# A helical minibinder against a CheW-like domain

The target was a CheW-like domain-containing protein from Hyphomicrobiales, possibly one domain of the full protein, and the binder was a 79-residue minibinder.

Target sequence: MDSVSSLLVFVVTINGETFGLPIEHVRTVFRVIDVTPVPLAPPYVVGLINLRGKILTAVSLRQRLGLPTDTVNNAFAVCLKYEDEDFALIVDTVRDVVEVREADRLPASPHIADARAQLTLSIYRQGETLLPVLDIAKTVLAGTAAQAA

Starting binder sequence: GSILDFAKERYEEVAEKYPEVKDNLAELVQRIEEEGADDPEEVYDLYEEIAEGIESYRKKLLLRMQVVLINIAYEHDNQ

Folding the sequences together gives this model.
Amino acid sequence: MDSVSSLLVFVVTINGETFGLPIEHVRTVFRVIDVTPVPLAPPYVVGLINLRGKILTAVSLRQRLGLPTDTVNNAFAVCLKYEDEDFALIVDTVRDVVEVREADRLPASPHIADARAQLTLSIYRQGETLLPVLDIAKTVLAGTAAQAA
Amino acid sequence: GSILDFAKERYEEVAEKYPEVKDNLAELVQRIEEEGADDPEEVYDLYEEIAEGIESYRKKLLLRMQVVLINIAYEHDNQ
Repeated sequence: MDSVSSLLVFVVTINGETFGLPIEHVRTVFRVIDVTPVPLAPPYVVGLINLRGKILTAVSLRQRLGLPTDTVNNAFAVCLKYEDEDFALIVDTVRDVVEVREADRLPASPHIADARAQLTLSIYRQGETLLPVLDIAKTVLAGTAAQAA
Repeated sequence: GSILDFAKERYEEVAEKYPEVKDNLAELVQRIEEEGADDPEEVYDLYEEIAEGIESYRKKLLLRMQVVLINIAYEHDNQ
């Protein structure tokens, strides 16, 4: 009856908007310096990053969300691990870890399928604002777009 | 600011918010000071050593995220 289920998320921003990443996938964060382009990759794959010998597929969250692209030298990459693959999710800024509770989860919205809705695992109320929590697989993998629930 | 300064600030913020990792974070701060860790890679290495003694997956994740946040604060201040 009084059981509380919660999720820890790492908060990032894109274009001034906040998003949560479930922390179990987050390995580290680093400032983006060198990205090796991959000419045949989808536009949201900005290239490859060599982090101390580990090759990370660099995914632009801005482009994944269909937002205007800025070439900013101060961008950050969140190093994510999903099913034994390493990705670098490029974001504008990083914030803090927050705990979201199931009691604060909002009902599913009857959205038309846009990029933001397709990438969102769940949405939580944070005081007067909303925190969409991203589905890591849908965010970093190209082949899962047809699996929208 | 120094990595030690940011680590101490992080400890003060976290001790009340996530008390389950208070002692582990205090240990990290102590190790940073004793070993003179002054870059993010050294702090992450210290975390890995401390994490070997932690059985709780939740505690490991929470502590790792504090290390990430310490390193981000340091890099913002020194860039």

The site lay mostly on the target's β-strands. It combined nonpolar residues (L8, F10, I23, V26, V29, F30, V94, V97) with charged ones (E24, R27, R31, R52, E99). All structures and outcomes described here were computed, and none was measured in an assay.

A script chose the mutations, all of them in the binder. Each mutant was built on, and compared with, the best design so far, called the reference. The first reference was the starting binder, which could not be placed reliably on the target.

## Helices 3 and 4 against the target's strands

E41D+M65K was predicted to give a far better binder than the starting design. A defined complex emerged, in which D41 on binder helix 3 formed salt bridges with target R27 and K54, and K65 on helix 4 lay against target L8 and V97. The shorter acid may have suited the basic patch, and lysine's hydrocarbon stem can cover nonpolar residues while its charge stays exposed. The two contributions could not be separated, and both mutations were carried into the new reference.

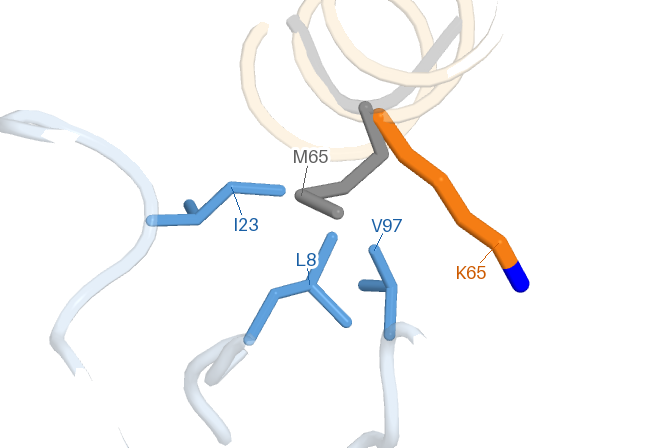
M65K beside target L8, I23 and V97, with the old binder laid onto the new pose; the old side chain is gray, the new one orange and the target's residues blue. These views use one predicted model apiece and draw its polar contacts as dashes; a bond that most other predictions lack is treated as absent in the text.

The predicted effect of P40Y+N71A on target engagement was a large reduction. Binder P40 had rested against target R52, whereas Y40 met target T28 in a shifted pose. N71 had hydrogen-bonded to the backbone of target R27; alanine, lacking a polar side chain, only grazed target T28 and V29. New nonpolar contacts by binder V68 and L69 evidently did not offset the losses, which included the salt bridge from D41 to target K54.

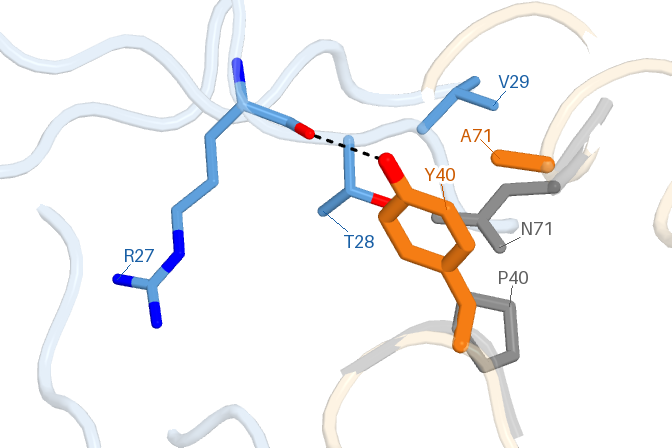
P40Y+N71A near target R27, T28 and V29, with the old binder laid onto the new pose.

Once R58K+K65Y was introduced, the modelled interaction weakened sharply, and the binder could no longer be placed with confidence. R58 had only brushed target E99, and lysine preserved its charge. The more drastic change was a rigid ring where K65 had lain along target L8 and V97, making that the likelier, though unproven, cause.

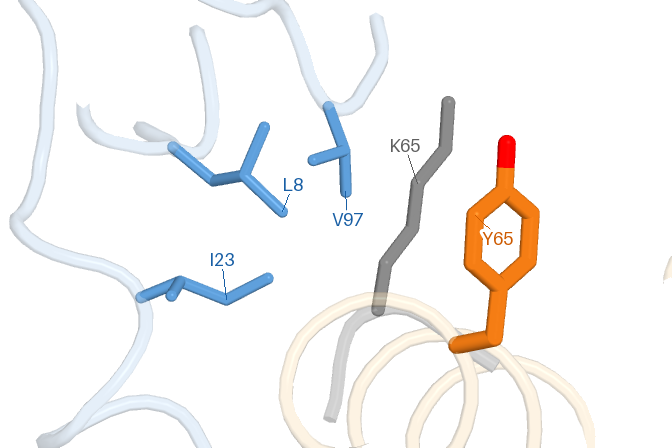
K65Y near target L8, I23 and V97, with the mutant laid onto the reference pose.

The D41Y+L61I mutant was expected to lose much of the reference's affinity, and it had no reliable binding mode. Tyrosine removed the charge that had paired binder D41 with target R27 and K54. This plausibly mattered more than the exchange at binder L61, which had scarcely reached target L8.

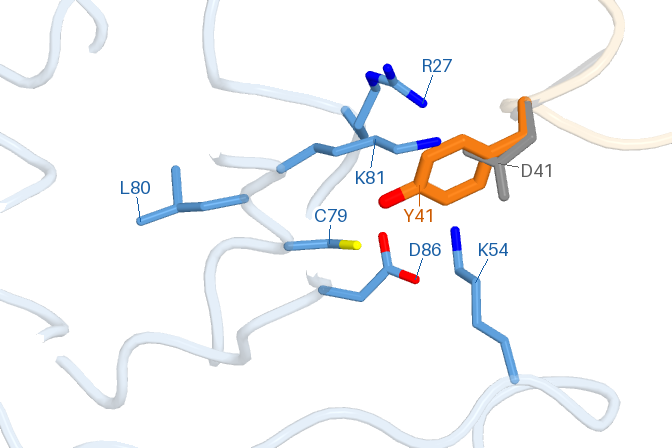
D41Y near target R27 and K54, with the mutant laid onto the reference pose.

R58L+L69Y probably bound far worse, according to the prediction, and its position on the target became uncertain. Both original helix 4 residues were peripheral, R58 near target E99 and L69 near target D96 and V97. Losing a positive charge near an acid or adding a bulky ring could have hurt, but such faint contacts did not explain so large a change.

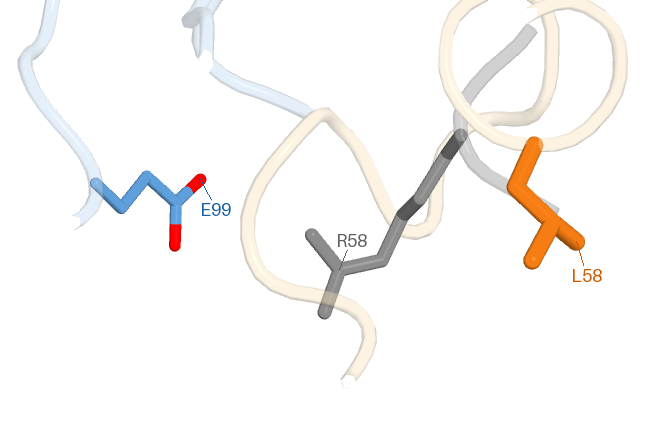
R58L near target E99, with the mutant laid onto the reference pose.

## The binding face of helix 4

L61S+E75Q was predicted to leave the binder on par with the reference, which was retained. S61 skimmed target L8 much as leucine had. Binder E75 had touched target V29 and formed a salt bridge with target R52; neutral Q75 instead hydrogen-bonded to the V29 backbone and lay against V29 and F30. Binder D39 took over the pairing with R52, while D41 lost target R27 and gained a hydrogen bond to T28. Gains and losses apparently balanced.

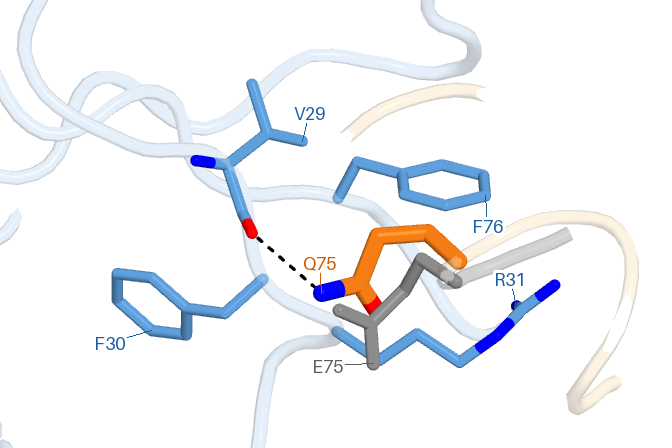
E75Q near target V29, F30, R31 and F76, with the old binder laid onto the new pose.

With R58N+L61I, computed engagement of the target was reduced. N58 lost arginine's marginal contact with target E99, while I61 settled more closely against target L8 and I23. The pose shifted, however, and binder R64 and N71 lost their hydrogen bonds to the backbones of target E24 and R27, respectively. Additional nonpolar contact, including that of binder V68 with target F10 and V97, thus did not guarantee a better design.

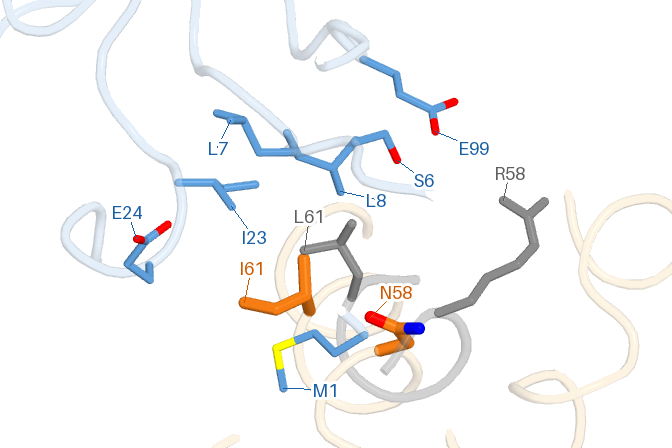
R58N+L61I with target L8, I23, E24 and E99.

After R64K+K65V was introduced, the predicted interaction became much weaker, with no dependable pose. Binder R64 had hydrogen-bonded to the backbone of target I23 and E24, despite lying near the like charge of target R27. Lysine kept the charge but lacked arginine's broad array of hydrogen-bond donors. Valine, short and less favorable in a helix, may also have failed to reach target L8 and V97 as K65 had.

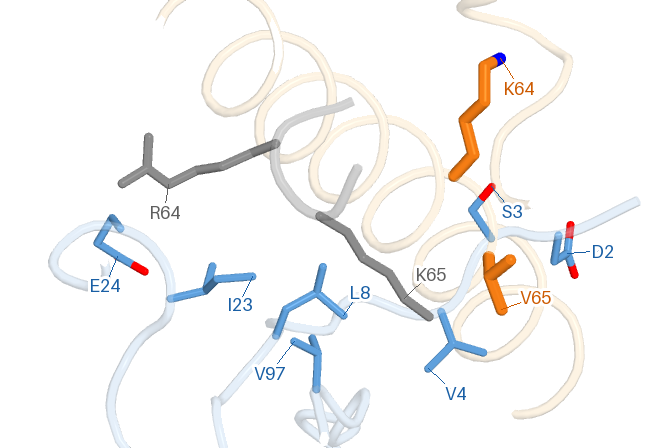
R64K+K65V near target L8, I23, E24 and V97, with the mutant laid onto the reference pose.

The V68S+N71I mutant was expected to lose affinity heavily, and no convincing complex formed in the model. Binder V68 had sat against target I23 and V26, and N71 had bonded to the target R27 backbone. The mutations inverted this chemistry, offering a hydroxyl to a nonpolar patch and a hydrocarbon to a polar backbone. Either mismatch could have been responsible.

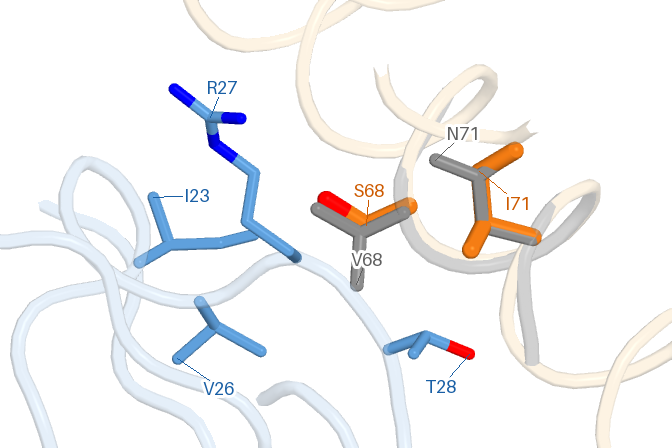
V68S+N71I near target I23, V26, R27 and T28, with the mutant laid onto the reference pose.

Y57H+K65H+Q79M bound far worse in the prediction, without a settled position. Binder Y57 had made no persistent contact, so the other changes were easier to interpret. Histidine again put a ring against target L8 and V97. At the binder's C-terminus, Q79 had touched target F30 and R31 and hydrogen-bonded to the R31 backbone, a bond that methionine's side chain was poorly suited to make.

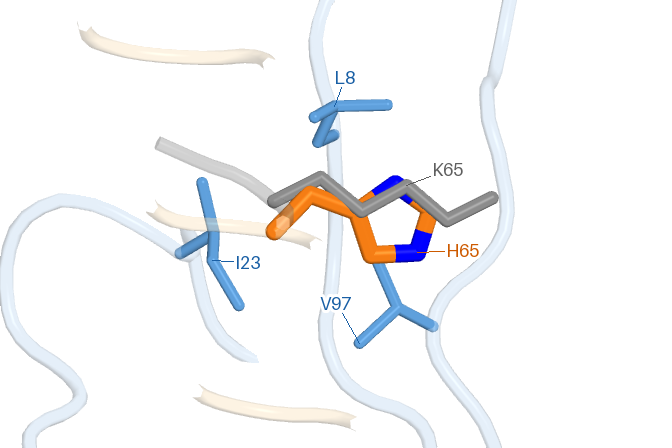
K65H with target L8, I23 and V97.

L61M+I72M was predicted to yield a far poorer binder than the reference. It adopted a different pose, in which neither methionine stayed in contact with the target. Binder L61 had been marginal, but I72 had rested on target F10 and V29. That patch may have needed a compact, branched shape as well as hydrophobicity.

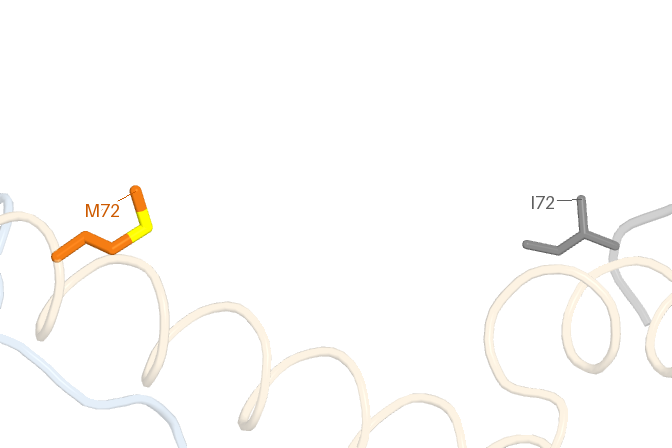
I72M, with the old binder laid onto the new pose and no target residue close enough to be drawn.

## The basic flank and the nonpolar patch

Under P40G+Y44R+R64H, predicted engagement fell steeply and the pose became unreliable. Glycine removed the proline ring that had met target R52 at the start of binder helix 3. Y44 had lain against target R27, so arginine there would have brought like charges together. Histidine was probably too short to reproduce the bonds from R64 to the backbone of target I23 and E24. No single cause could be isolated.

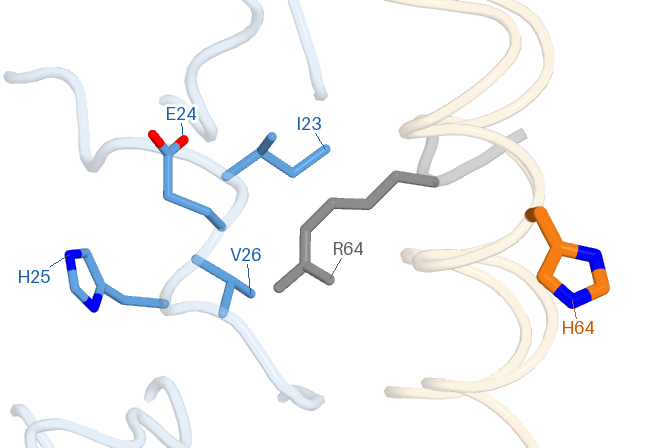
R64H near target I23, E24, H25 and V26, with the mutant laid onto the reference pose.

Once D41Q+E75R was in place, the computed interaction weakened greatly, leaving no well-defined complex. Binder D41 had paired with target R27 and K54, and E75 with target R52. Neutralizing one acid and reversing the other probably turned attraction into repulsion along this basic flank. The charge of E75 alone had appeared dispensable in L61S+E75Q.

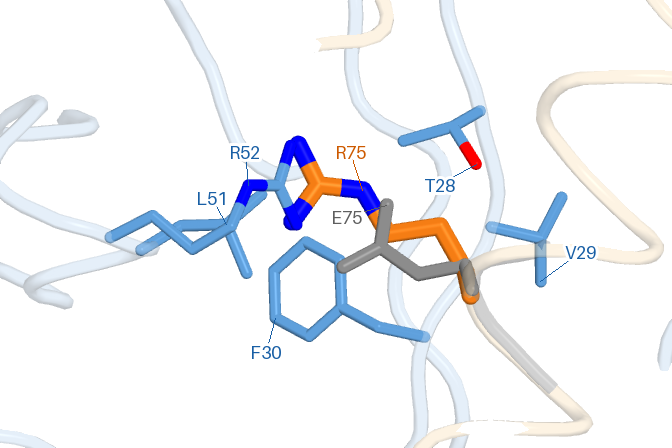
E75R near target T28, V29, F30 and R52, with the mutant laid onto the reference pose.

The Y44I+L61W+N71T mutant was expected to suffer a large loss of affinity and could not be docked reliably. Isoleucine removed the binder ring that had lain against target R27, and tryptophan added considerable bulk near target L8. Threonine, although polar, may have been unable to repeat the bond from N71 to the target R27 backbone.

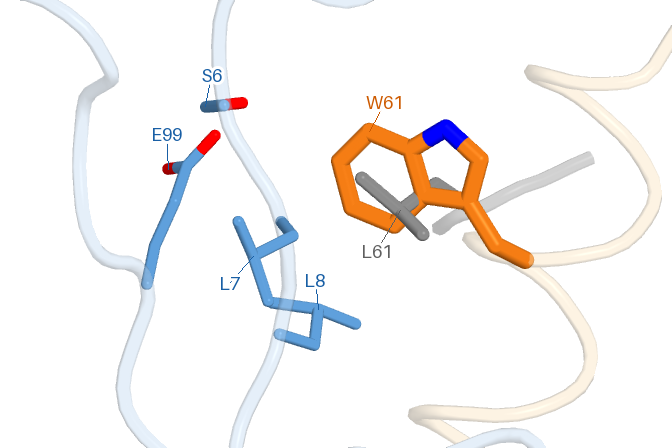
L61W with target S6, L7, L8 and E99.

Y11F+K65Y probably bound far worse, the model again finding no dependable placement. Y11, on binder helix 1, had no lasting contact with the target and lost only a hydroxyl. Barring an effect on the fold, this second failure involving K65Y suggested that an aromatic ring fitted poorly against target L8 and V97.

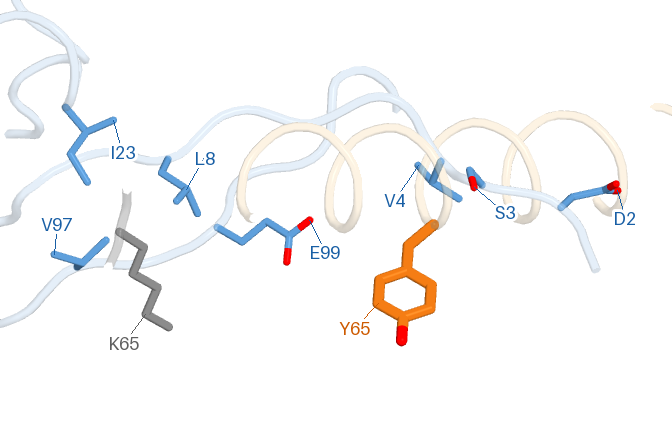
K65Y near target L8, I23, V97 and E99, with the mutant laid onto the reference pose.

V68W+N71Q+Q79M was predicted to make a far poorer binder, with an uncertain pose. Tryptophan may have overfilled the space that binder V68 occupied against target I23 and V26. Glutamine lengthened the side chain that had bonded to the target R27 backbone, and methionine removed the terminal amide beside target R31.

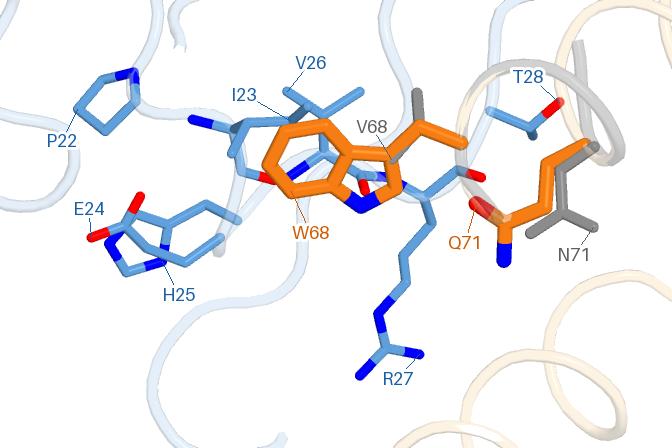
V68W+N71Q near target I23, V26, R27 and T28, with the mutant laid onto the reference pose.

## Helix 4 and the target's backbone

With Y57R+N71S+N78Q, predicted engagement improved greatly. Where binder Y57 had made no stable contact, R57 formed a salt bridge with target E24. The smaller S71 gave up asparagine's bond to the target R27 backbone, nestled against T28 and bonded to the V29 backbone instead. Position 78 stayed clear of the target before and after, so the other two mutations were the likelier contributors.

The surrounding contacts also changed. Binder D41 left target R27 and K54 to join D39 in pairing with target R52, and K65 gained a hydrogen bond to the target V97 backbone. All three mutations were carried into the new reference.

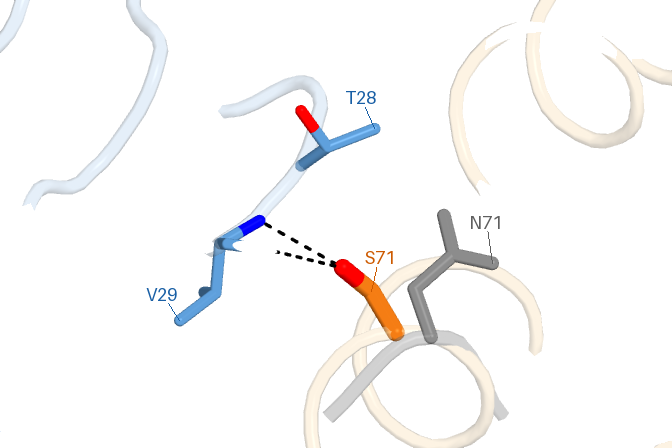
N71S near target T28 and V29, with the old binder laid onto the new pose.

Once K65P+E75Q was introduced, the modelled interaction weakened drastically and the pose was no longer dependable. Proline removed the contacts of K65 with target L8 and V97 and probably distorted helix 4. Binder E75 had by now been lying against target V29 and F30 and bonding to R31. Since E75Q had been tolerated in the previous reference, proline was the more likely cause.

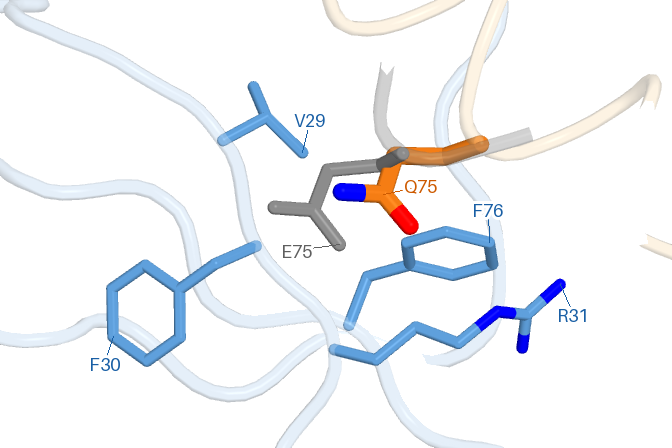
E75Q with target V29, F30, R31 and F76.

The K65E+E75N mutant was expected to lose affinity, although it kept a defined pose. E65 still lay against target L8 and V97 and also touched I23, but lacked lysine's bond to the V97 backbone. N75 kept contact with target V29 and F30 and bonded to the backbone of V29 and R31. The loss may have reflected the missing bond or a negative charge near target D96 and E99.

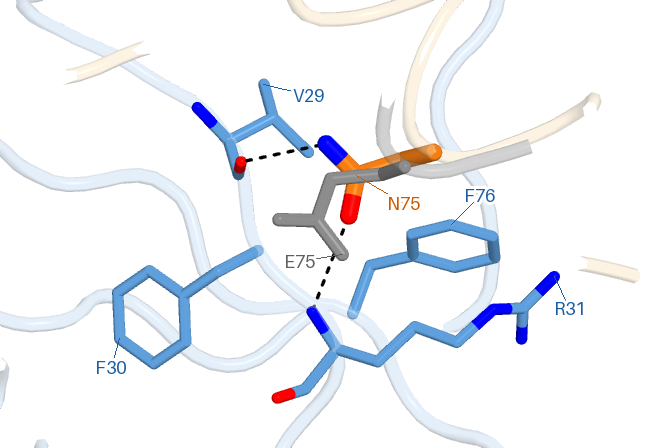
K65E+E75N is represented by E75N, with target V29, F30, R31 and F76.

## What the target asks of a binder

The best design was E41D+M65K+Y57R+N71S+N78Q, which had a confidently modelled interface and was predicted to bind far better than the starting binder.

Final binder sequence: GSILDFAKERYEEVAEKYPEVKDNLAELVQRIEEEGADDPDEVYDLYEEIAEGIESRRKKLLLRKQVVLISIAYEHDQQ

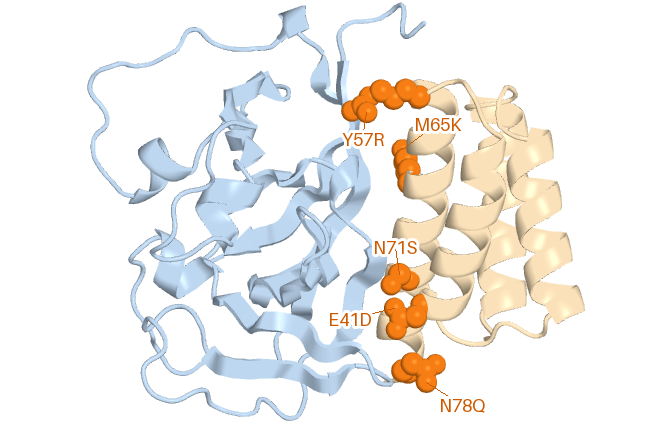
The whole final complex, with the target pale blue, the binder pale orange and side chains that differ from the start as orange spheres.

Because mutations always came in groups, the preference at any one position remained an inference. The predictions favored a helix 4 with compact, branched hydrophobic residues at its center: V68 against target F10, I23, V26 and V97, and I72 against target F10, V29 and V94. Around them they favored polar side chains able to reach the target's backbone, with R64 bonding to V26, K65 to V97, the small S71 to V29 and E75 to R31. Binder H76 and Q79 extended the interface to target F76 and R31, respectively.

At the edges, the predictions favored complementary charge. Binder R57 and R58 paired with target E24 and E99, respectively, while binder D39 and D41 paired with target R52 and Y44 lay against target R27. Binder position 61 tolerated serine and position 75 glutamine, at least together.

The predictions disfavored mutants with rings or proline at binder position 65, a polar or bulky residue at 68, methionine at 72, or any tested substitute for R64. The same held for removing the acid at 41 or placing arginine at 44 or 75, next to the target's basic flank.